# Shaping an antibody interface against a Bacillales amidase

The starting design is an antibody Fv, a pair of heavy and light variable domains, modelled against an N-acetylmuramoyl-L-alanine amidase from Bacillales. All structures and binding effects here are predictions drawn from computer-built interfaces, not measurements.

Target sequence: MEFEGFVIHHSECEQEPRVRFDFTIHADGSVTSSPMLLHHKLIHICLEGNFNRRYELMSLEQKSQLFTASKIIMELSRLHDISPLYLFPHAESCPGADFPWNALVIYPVDGYH

Starting design: VH: QVQLQESGPGLVKPSETLSLTCTVSGFSIRYYVWHWVRQAPGKGLEWLGVINGHGLTGYNTPFTSRLTISVDTSKNQFSLKLSSVTAADTAVYYCARLEGHYADHWGQGTLVTVSS VL: EIVLTQSPDFQSVTPKEKVTITCRASQSIGTRLHWYQQKPDQSPKLLIKHASTLESGIPSRFSGSGSGTDFTLTINSLEAEDAATYYCQQMSGSVVTFGQGTKLEIK

This is the structural model for those sequences.
Amino acid sequence: MEFEGFVIHHSECEQEPRVRFDFTIHADGSVTSSPMLLHHKLIHICLEGNFNRRYELMSLEQKSQLFTASKIIMELSRLHDISPLYLFPHAESCPGADFPWNALVIYPVDGYH
Amino acid sequence: QVQLQESGPGLVKPSETLSLTCTVSGFSIRYYVWHWVRQAPGKGLEWLGVINGHGLTGYNTPFTSRLTISVDTSKNQFSLKLSSVTAADTAVYYCARLEGHYADHWGQGTLVTVSS
Amino acid sequence: EIVLTQSPDFQSVTPKEKVTITCRASQSIGTRLHWYQQKPDQSPKLLIKHASTLESGIPSRFSGSGSGTDFTLTINSLEAEDAATYYCQQMSGSVVTFGQGTKLEIK
Repeated sequence: MEFEGFVIHHSECEQEPRVRFDFTIHADGSVTSSPMLLHHKLIHICLEGNFNRRYELMSLEQKSQLFTASKIIMELSRLHDISPLYLFPHAESCPGADFPWNALVIYPVDGYH
Repeated sequence: QVQLQESGPGLVKPSETLSLTCTVSGFSIRYYVWHWVRQAPGKGLEWLGVINGHGLTGYNTPFTSRLTISVDTSKNQFSLKLSSVTAADTAVYYCARLEGHYADHWGQGTLVTVSS
Repeated sequence: EIVLTQSPDFQSVTPKEKVTITCRASQSIGTRLHWYQQKPDQSPKLLIKHASTLESGIPSRFSGSGSGTDFTLTINSLEAEDAATYYCQQMSGSVVTFGQGTKLEIK
């Protein structure tokens, strides 16, 4: 099974989830994960909270959730040879038009410490 | 069905900006990765750059100073601007959809001639 | 940057013969190598994805093999309609690379 990308959700999604998440990044910083990646092509990551806003308007906790997601995306992209450009919203309002997609991209040289 | 159509001026003067738009029909561009590729007459395929549905880009190194790729999700379009063109930029320009790191759908291509 | 080098650049072939085209990557890319056919005045058309998976609607006379750095496209019984230019392609990170192309002509 070759993974090809990621789908980003937030828990304020107006549509009922059609899939079980591979990862949920909780507001308290904890991560719930599936024992194995279960989806055919796309890895599903949910951010607990409302992430339809610009980065500068997010709380420190939300910025920490985004950083945690970016690390998960970077590691899984390396492990499965996924281009980080294959990063997709779940729906128009999930995570929404203001979502700071640039916060999820870590350049290969140094994306975390 | 997914269809891609390139549009824009077929003739551009040297030193000016080449501007093309790819219109996508069949579904939303925010769920895929999109490419611009060109082919000079009698030459091979040359990748220009890539964009996803929310504006993250990658550019081929020779073009990083002259090339801008953008996306407009409300119009279901993505676009290319190549500044300071010369005769060497004369080519057929293709837009394409990437599925799983390969291009499964291509536009028909549009010839752009750079001529004084 | 990963460079893809195809061989040969050009080949004149007889119908019904077996044709082999190679693509060599400058670094290992696993099986993430894809093949396209381009006929004169047409857009490229995907033939093979992930080194060996035939795209839907492509005749079974086409096949692909290889992993790592060395990849092969094979046409097992060439037909006249297979006269075209063939390209290999990979994507690593945000960077896409094409081979320089292999042109097949019918004798």

Numbering is sequential along each chain. Binder residues are labelled heavy or light.

The antibody sits over the target stretch from D81 to E92. Heavy V33 lies against target L85, Y86 and F88, while heavy H101 and light M91 also meet target Y86. In CDR-H2, the second heavy binding loop, heavy N52 and H54 hydrogen-bond to the target backbone. Each round mutates the working design, the best variant so far.

## The heavy loops and CDR-L3

Round 1 changes heavy Y to L at position 32 and heavy G to Y at position 58. The original tyrosine grazes target F88, and the glycine has no steady contact. The pair yields a binder predicted to grip the target more firmly than the start, and it becomes the working design. Heavy Y58 rests on target G111 and Y112, heavy T57 pairs backbones with target H113, and heavy L32 remains peripheral. The added ring plausibly extends the interface, though neither mutation is tested alone.

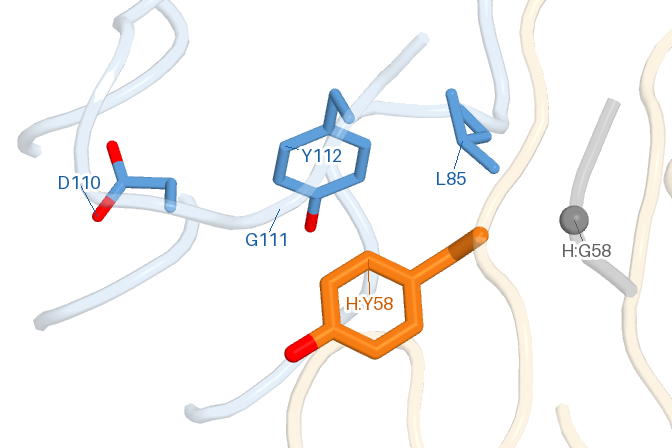
Heavy G to Y at position 58, with the old residue gray, the new one orange, and target L85, D110, G111 and Y112 blue. Here and below, any dashes link polar atoms that lie close in one sampled model; a bond that most other predictions lack is treated as absent in the text.

Round 2 changes heavy H to L at position 101. The histidine lies against target I82 and Y86 and hydrogen-bonds to the S83 backbone, while its own backbone bonds to Y86. This binder should bind less avidly than the working design. Leucine only brushes target E4 and Y86, and the heavy L98 backbone also loses its bond to Y86, suggesting that hydrophobicity cannot replace these polar links.

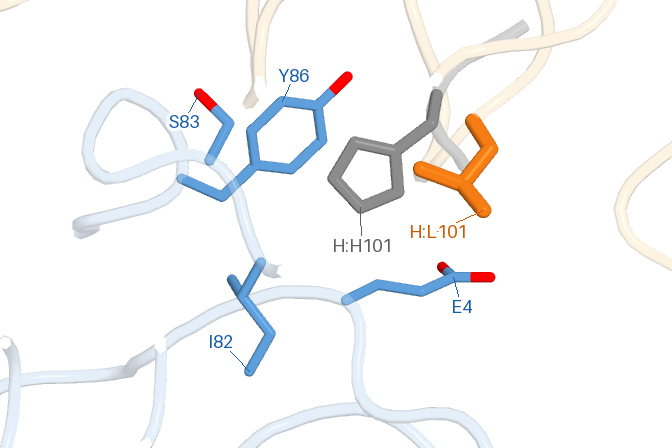
Heavy H to L at position 101, with target E4, I82, S83 and Y86.

Round 3 changes heavy G to Y at position 55 and light S to T at position 94. The glycine grazes target H113; the serine hydrogen-bonds to target S83 and Y112. The variant is predicted to underperform the working design by far. It cannot be placed reliably on the target, so crowding at either site is only a conjecture.

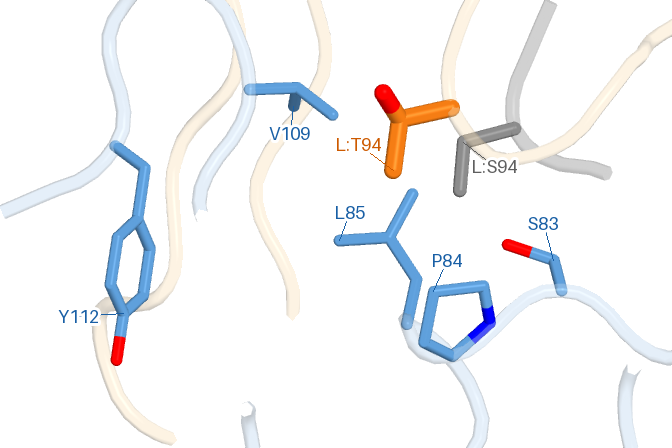
Light S to T at position 94, with target S83, P84, L85, V109 and Y112.

Round 4 changes heavy R to S at position 30 and light S to H at position 92. The arginine skims target P89 and E92; the light serine hydrogen-bonds to target D81. Engineered into the working design, the mutations loosen predicted binding. Light H92 keeps the bond and adds packing, while heavy S30 skims target F88 and P89. Heavy L98 loses its backbone bond to target Y86, but the local contacts offer no clear explanation.

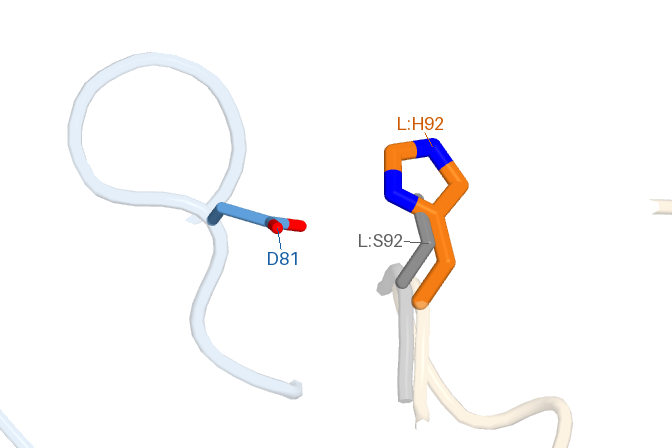
Light S to H at position 92, beside target D81.

## CDR-H2 and the target's tail

Round 5 changes heavy T to E at position 57 and heavy Y to D at position 58. The threonine pairs backbones with target H113, and the tyrosine covers target G111 and Y112. The computed effect on binding is strongly unfavorable. Neither new residue holds a steady contact. Losing the ring and placing two acids near target D110 may both contribute.

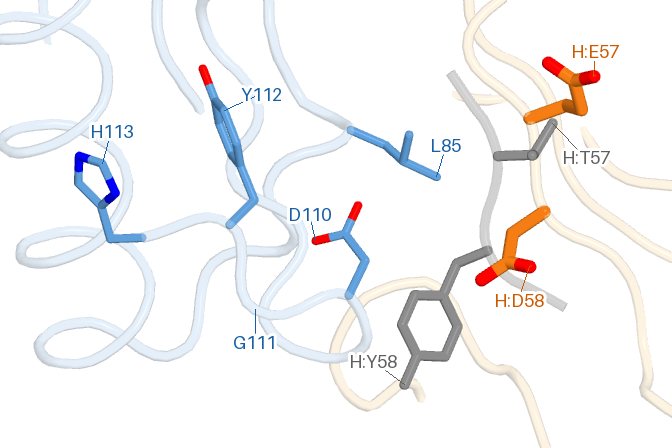
Heavy T to E at position 57 and Y to D at position 58, with target L85 and D110 through H113.

Round 6 changes heavy N to W at position 52 and heavy Y to T at position 59. The asparagine touches target L85 and bonds to its backbone; the tyrosine rests on target H113. The resulting binder is predicted to grip far less firmly than the working design. No dependable arrangement emerges, although tryptophan may be too large for the asparagine's place.

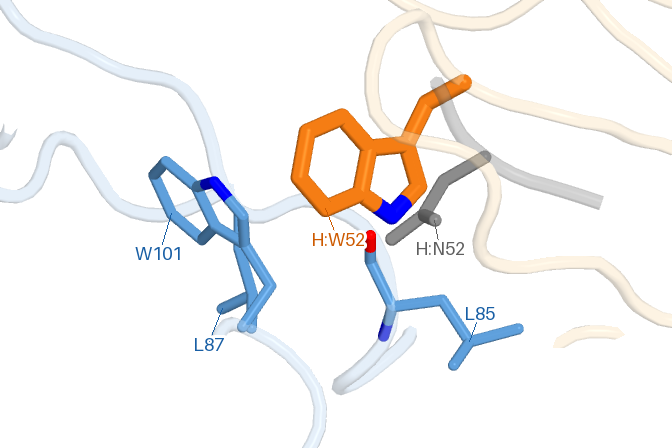
Heavy N to W at position 52, with target L85, L87 and W101.

Round 7 changes heavy H to V at position 54 and light M to H at position 91. The heavy histidine hydrogen-bonds to target W101 and the L87 backbone; the methionine now only skims target D81, S83 and Y86. This binder should bind far less avidly than the working design. Heavy V54 meets target P89 and W101 without either bond, and light H91 grazes target D81. The missing bonds are a likely cause, though either mutation could contribute.

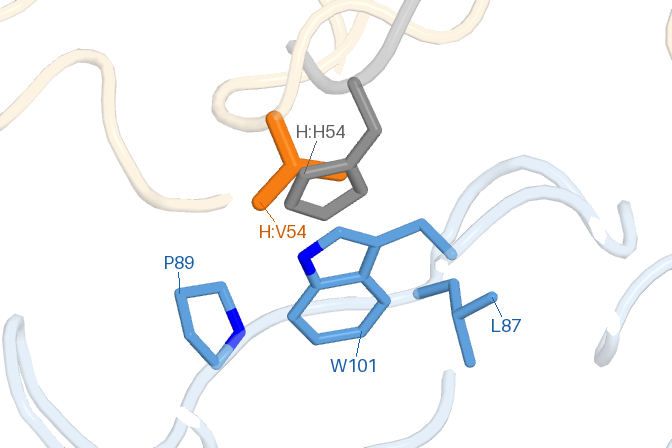
Heavy H to V at position 54, with target L87, P89 and W101.

## Around target Y86 and F88

Round 8 changes heavy H to S at position 101 and light G to L at position 93. The histidine engages target I82, S83 and Y86; the glycine's backbone bonds to target D81 and S83. The variant roughly matches the working design in predicted binding and is not kept. Heavy S101 has no steady contact, but light L93 reaches target S77 and R78, and the heavy G100 backbone bonds to target Y86. These gains may supply compensation that round 2 lacks.

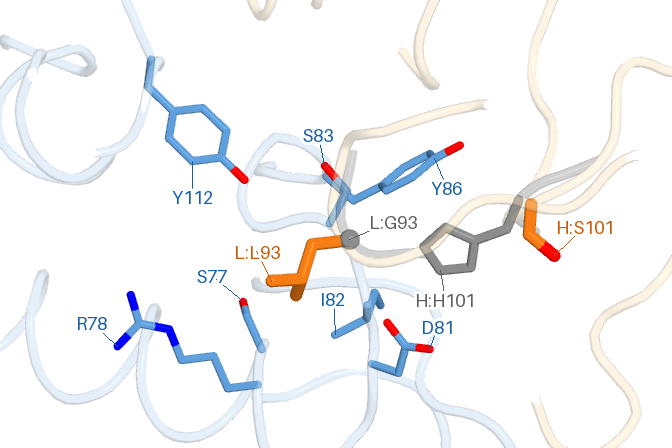
Heavy H to S at position 101 and light G to L at position 93, with target S77, R78, D81, S83 and Y86.

Round 9 changes heavy L to Q at position 32, where leucine only brushes target Y86 and F88. Engineered into the working design, the mutation tightens predicted binding and is carried forward. Glutamine settles against target F88, heavy H35 hydrogen-bonds to target Y86, and heavy H101 bonds to the target E4 backbone. A flexible polar side chain may seat the loops better than leucine or the original tyrosine.

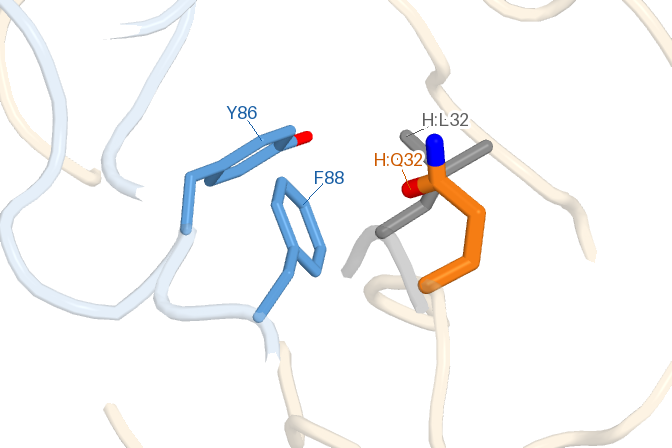
Heavy L to Q at position 32, with target Y86 and F88.

Round 10 changes light H to F at position 50 and light S to R at position 94. The histidine now has no steady contact; the serine bonds to target S83 and Y112. The predicted effect on binding is strongly unfavorable. Light F50 meets target E2, while light R94 lies on target P84 and L85 without the serine's bonds. Round 3 also points to a need for serine here, but neither round isolates it.

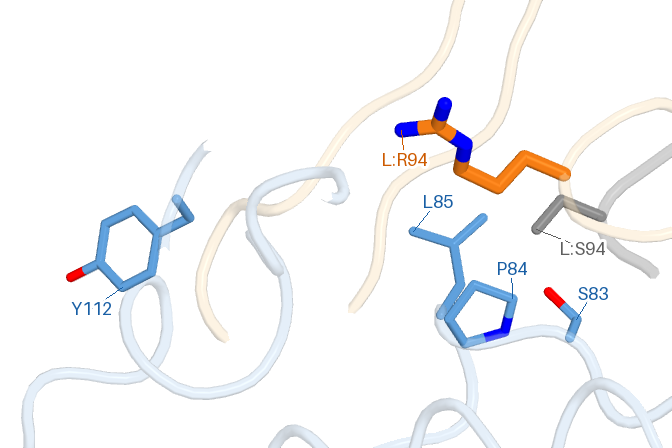
Light S to R at position 94, with target S83, P84, L85 and Y112.

Round 11 changes heavy H to L at position 54, where histidine bonds to target W101 and the L87 backbone. This yields a binder expected to grip less firmly than the working design. Leucine still touches target W101 but, like valine, cannot form side-chain hydrogen bonds. The site appears to need polarity as well as bulk.

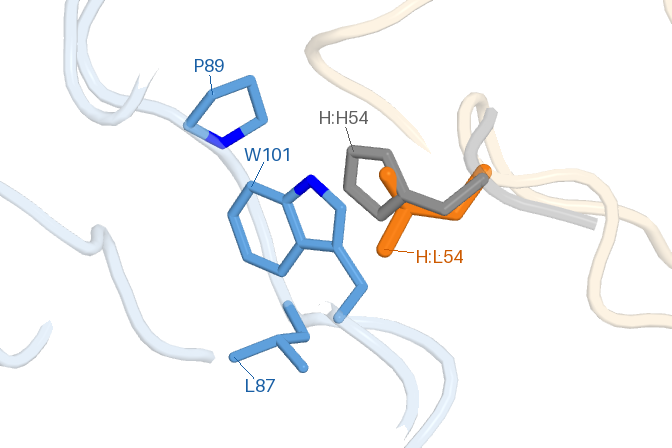
Heavy H to L at position 54, with target L87, P89 and W101.

## The acidic flank and the central patch

Round 12 changes light S to H at position 92 and light G to L at position 93. Both original residues hydrogen-bond to target D81, the glycine through its backbone. This binder should bind about as avidly as the working design, which stays unchanged. Both replacements still bond to target D81, which probably explains the tolerance.

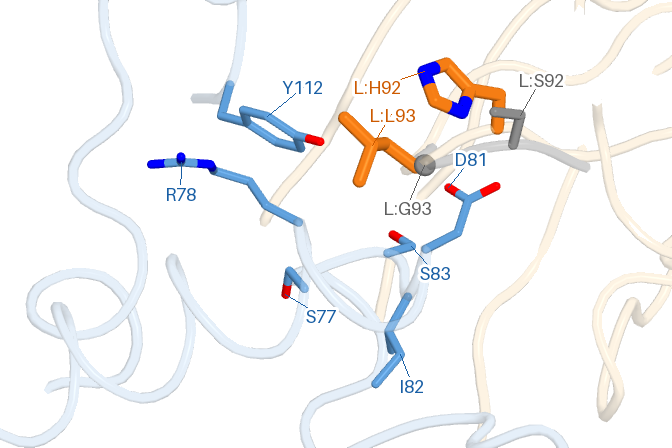
Light S to H at position 92 and G to L at position 93, with target S77, R78, D81 and S83.

Round 13 changes heavy V to Y at position 33 and light H to R at position 50. The valine sits against target Y86 and F88; the histidine has no steady partner. The variant is predicted to underperform the working design by a wide margin. Heavy Y33 touches the same rings and light R50 forms a salt bridge with target E2, but heavy H35 loses its bond to target Y86. Extra bulk at the center may displace neighboring contacts, though the mutations are not separated.

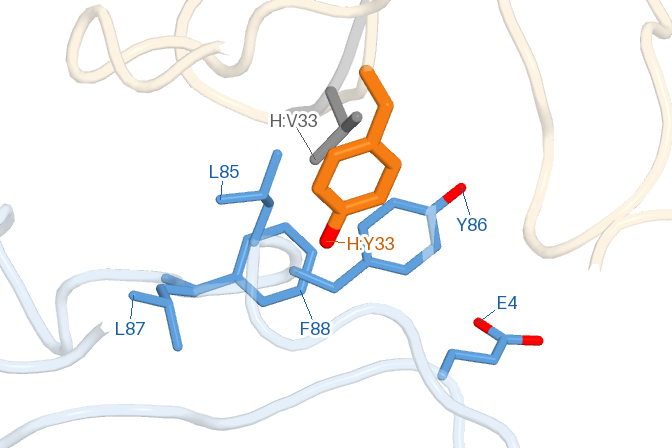
Heavy V to Y at position 33, with target E4 and L85 through F88.

Round 14 changes only light G to L at position 93, whose backbone bonds to target D81. Introduced into the working design, the mutation roughly preserves predicted binding and is not kept. Leucine retains a backbone bond and leans on target D81, suggesting that the main chain matters most here.

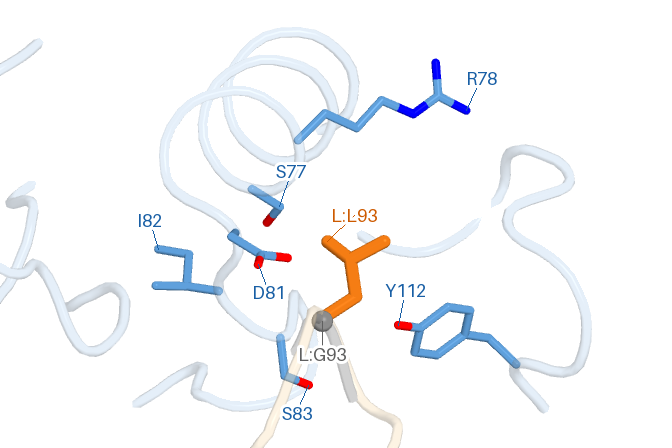
Light G to L at position 93, with target S77, R78, D81 and S83.

## Within and around the heavy loops

Round 15 changes heavy R to S at position 30, where arginine skims target P89 and E92. The computed effect on binding is about neutral, and the working design stands. Serine makes no steady contact, so the arginine apparently contributes little. Both mutations from round 4 are thus tolerated in other settings; their earlier cost may depend on the pairing or the background.

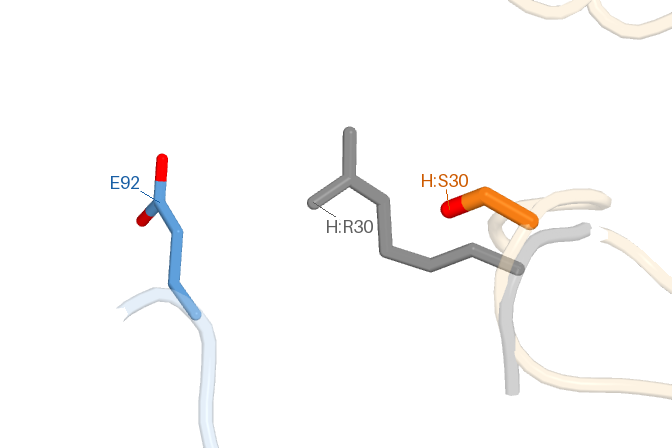
Heavy R to S at position 30, near target E92.

Round 16 changes heavy G to A at position 55, where glycine grazes target H113. This yields a binder predicted to grip about as firmly as the working design, and it is not kept. Alanine makes the same glancing contact. There seems to be room for a methyl group, which need not mean room for the tyrosine of round 3.

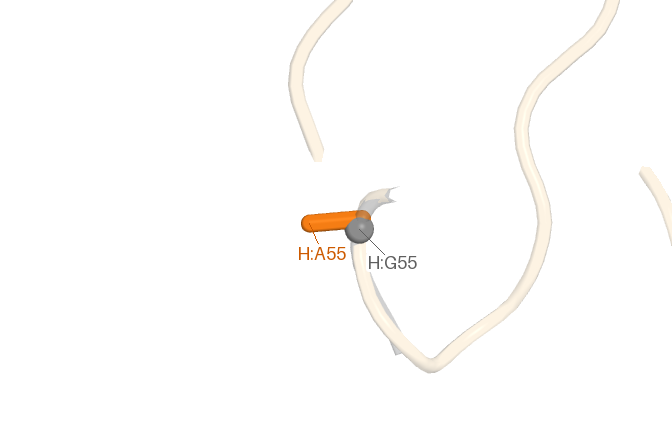
Heavy G to A at position 55, with no target residue close enough to draw.

Round 17 changes heavy N to F at position 52, where asparagine bonds to the target L85 backbone. This binder should bind far less avidly than the working design. Phenylalanine presses on target L85 and Y86 without that bond, and heavy H54 shifts its bond from the backbone of target L87 to that of L85. As with tryptophan in round 6, a large ring probably disrupts a closely fitted polar site.

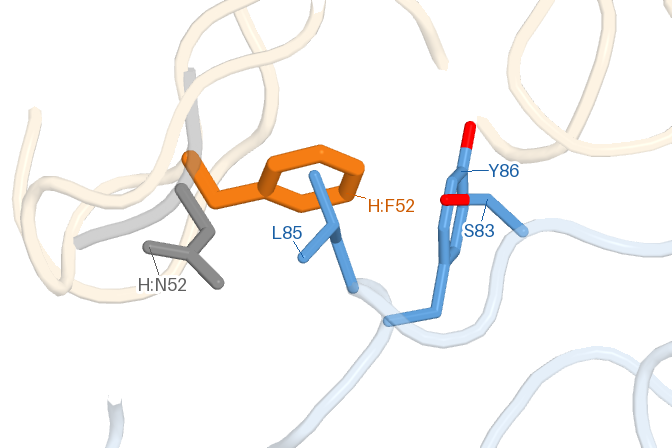
Heavy N to F at position 52, with target S83, L85 and Y86.

Round 18 changes heavy W to V at position 34 and heavy D to T at position 104. Neither original residue steadily touches the target. The variant is predicted to outbind the working design and replaces it. The new residues make no steady contact either, so contacts do not explain the gain; an indirect effect on loop shape is possible.

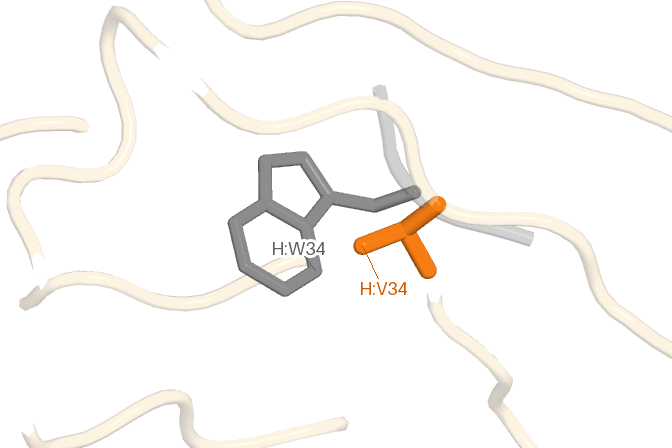
Heavy W to V at position 34, with no target residue close enough to draw.

## The whole interface

The round 18 design is the best overall, with far better predicted binding than the start. Its mutations are all heavy: Y to Q at position 32, W to V at position 34, G to Y at position 58 and D to T at position 104.

Final design: VH: QVQLQESGPGLVKPSETLSLTCTVSGFSIRYQVVHWVRQAPGKGLEWLGVINGHGLTYYNTPFTSRLTISVDTSKNQFSLKLSSVTAADTAVYYCARLEGHYATHWGQGTLVTVSS VL: EIVLTQSPDFQSVTPKEKVTITCRASQSIGTRLHWYQQKPDQSPKLLIKHASTLESGIPSRFSGSGSGTDFTLTINSLEAEDAATYYCQQMSGSVVTFGQGTKLEIK

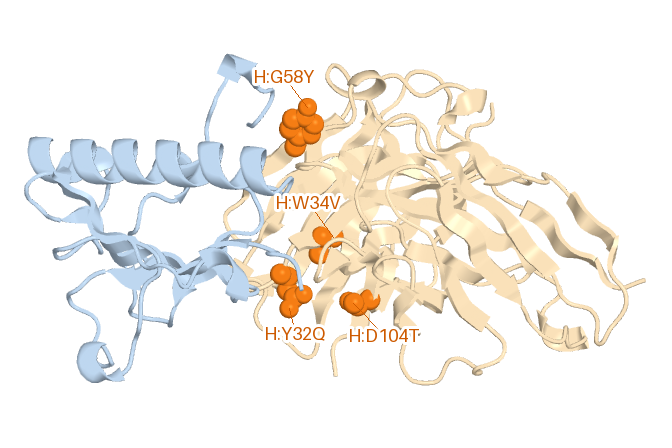
The final complex, with the target pale blue, the binder pale orange, and side chains that differ from the start as orange spheres.

At the center, the predictions favor a compact hydrophobic heavy V33 against target Y86 and F88, with heavy H35 and the heavy L98 backbone bonding to Y86. Heavy H101 suits the adjoining surface better than leucine does. Along the target's exposed backbone, they favor hydrogen-bonding side chains: a small amide at heavy 52 and histidine at heavy 54.

Toward the target's tail, the favored arrangement has heavy L56 on the largely hydrophobic patch around target W101 and V105, the heavy T57 backbone paired with target H113, and an aromatic heavy Y58 over target G111 and Y112. Light R32, S92 and G93 hold target D81, while the small hydroxyl side chain of light S94 links target S83 and Y112.

Heavy 30 tolerates serine, heavy 55 alanine and light 93 leucine. The predictions argue against large rings at heavy 52 and aliphatic residues at heavy 54. On the less certain evidence of paired mutations, they also disfavor acids at heavy 57 and 58 and added bulk at heavy 33 or light 94.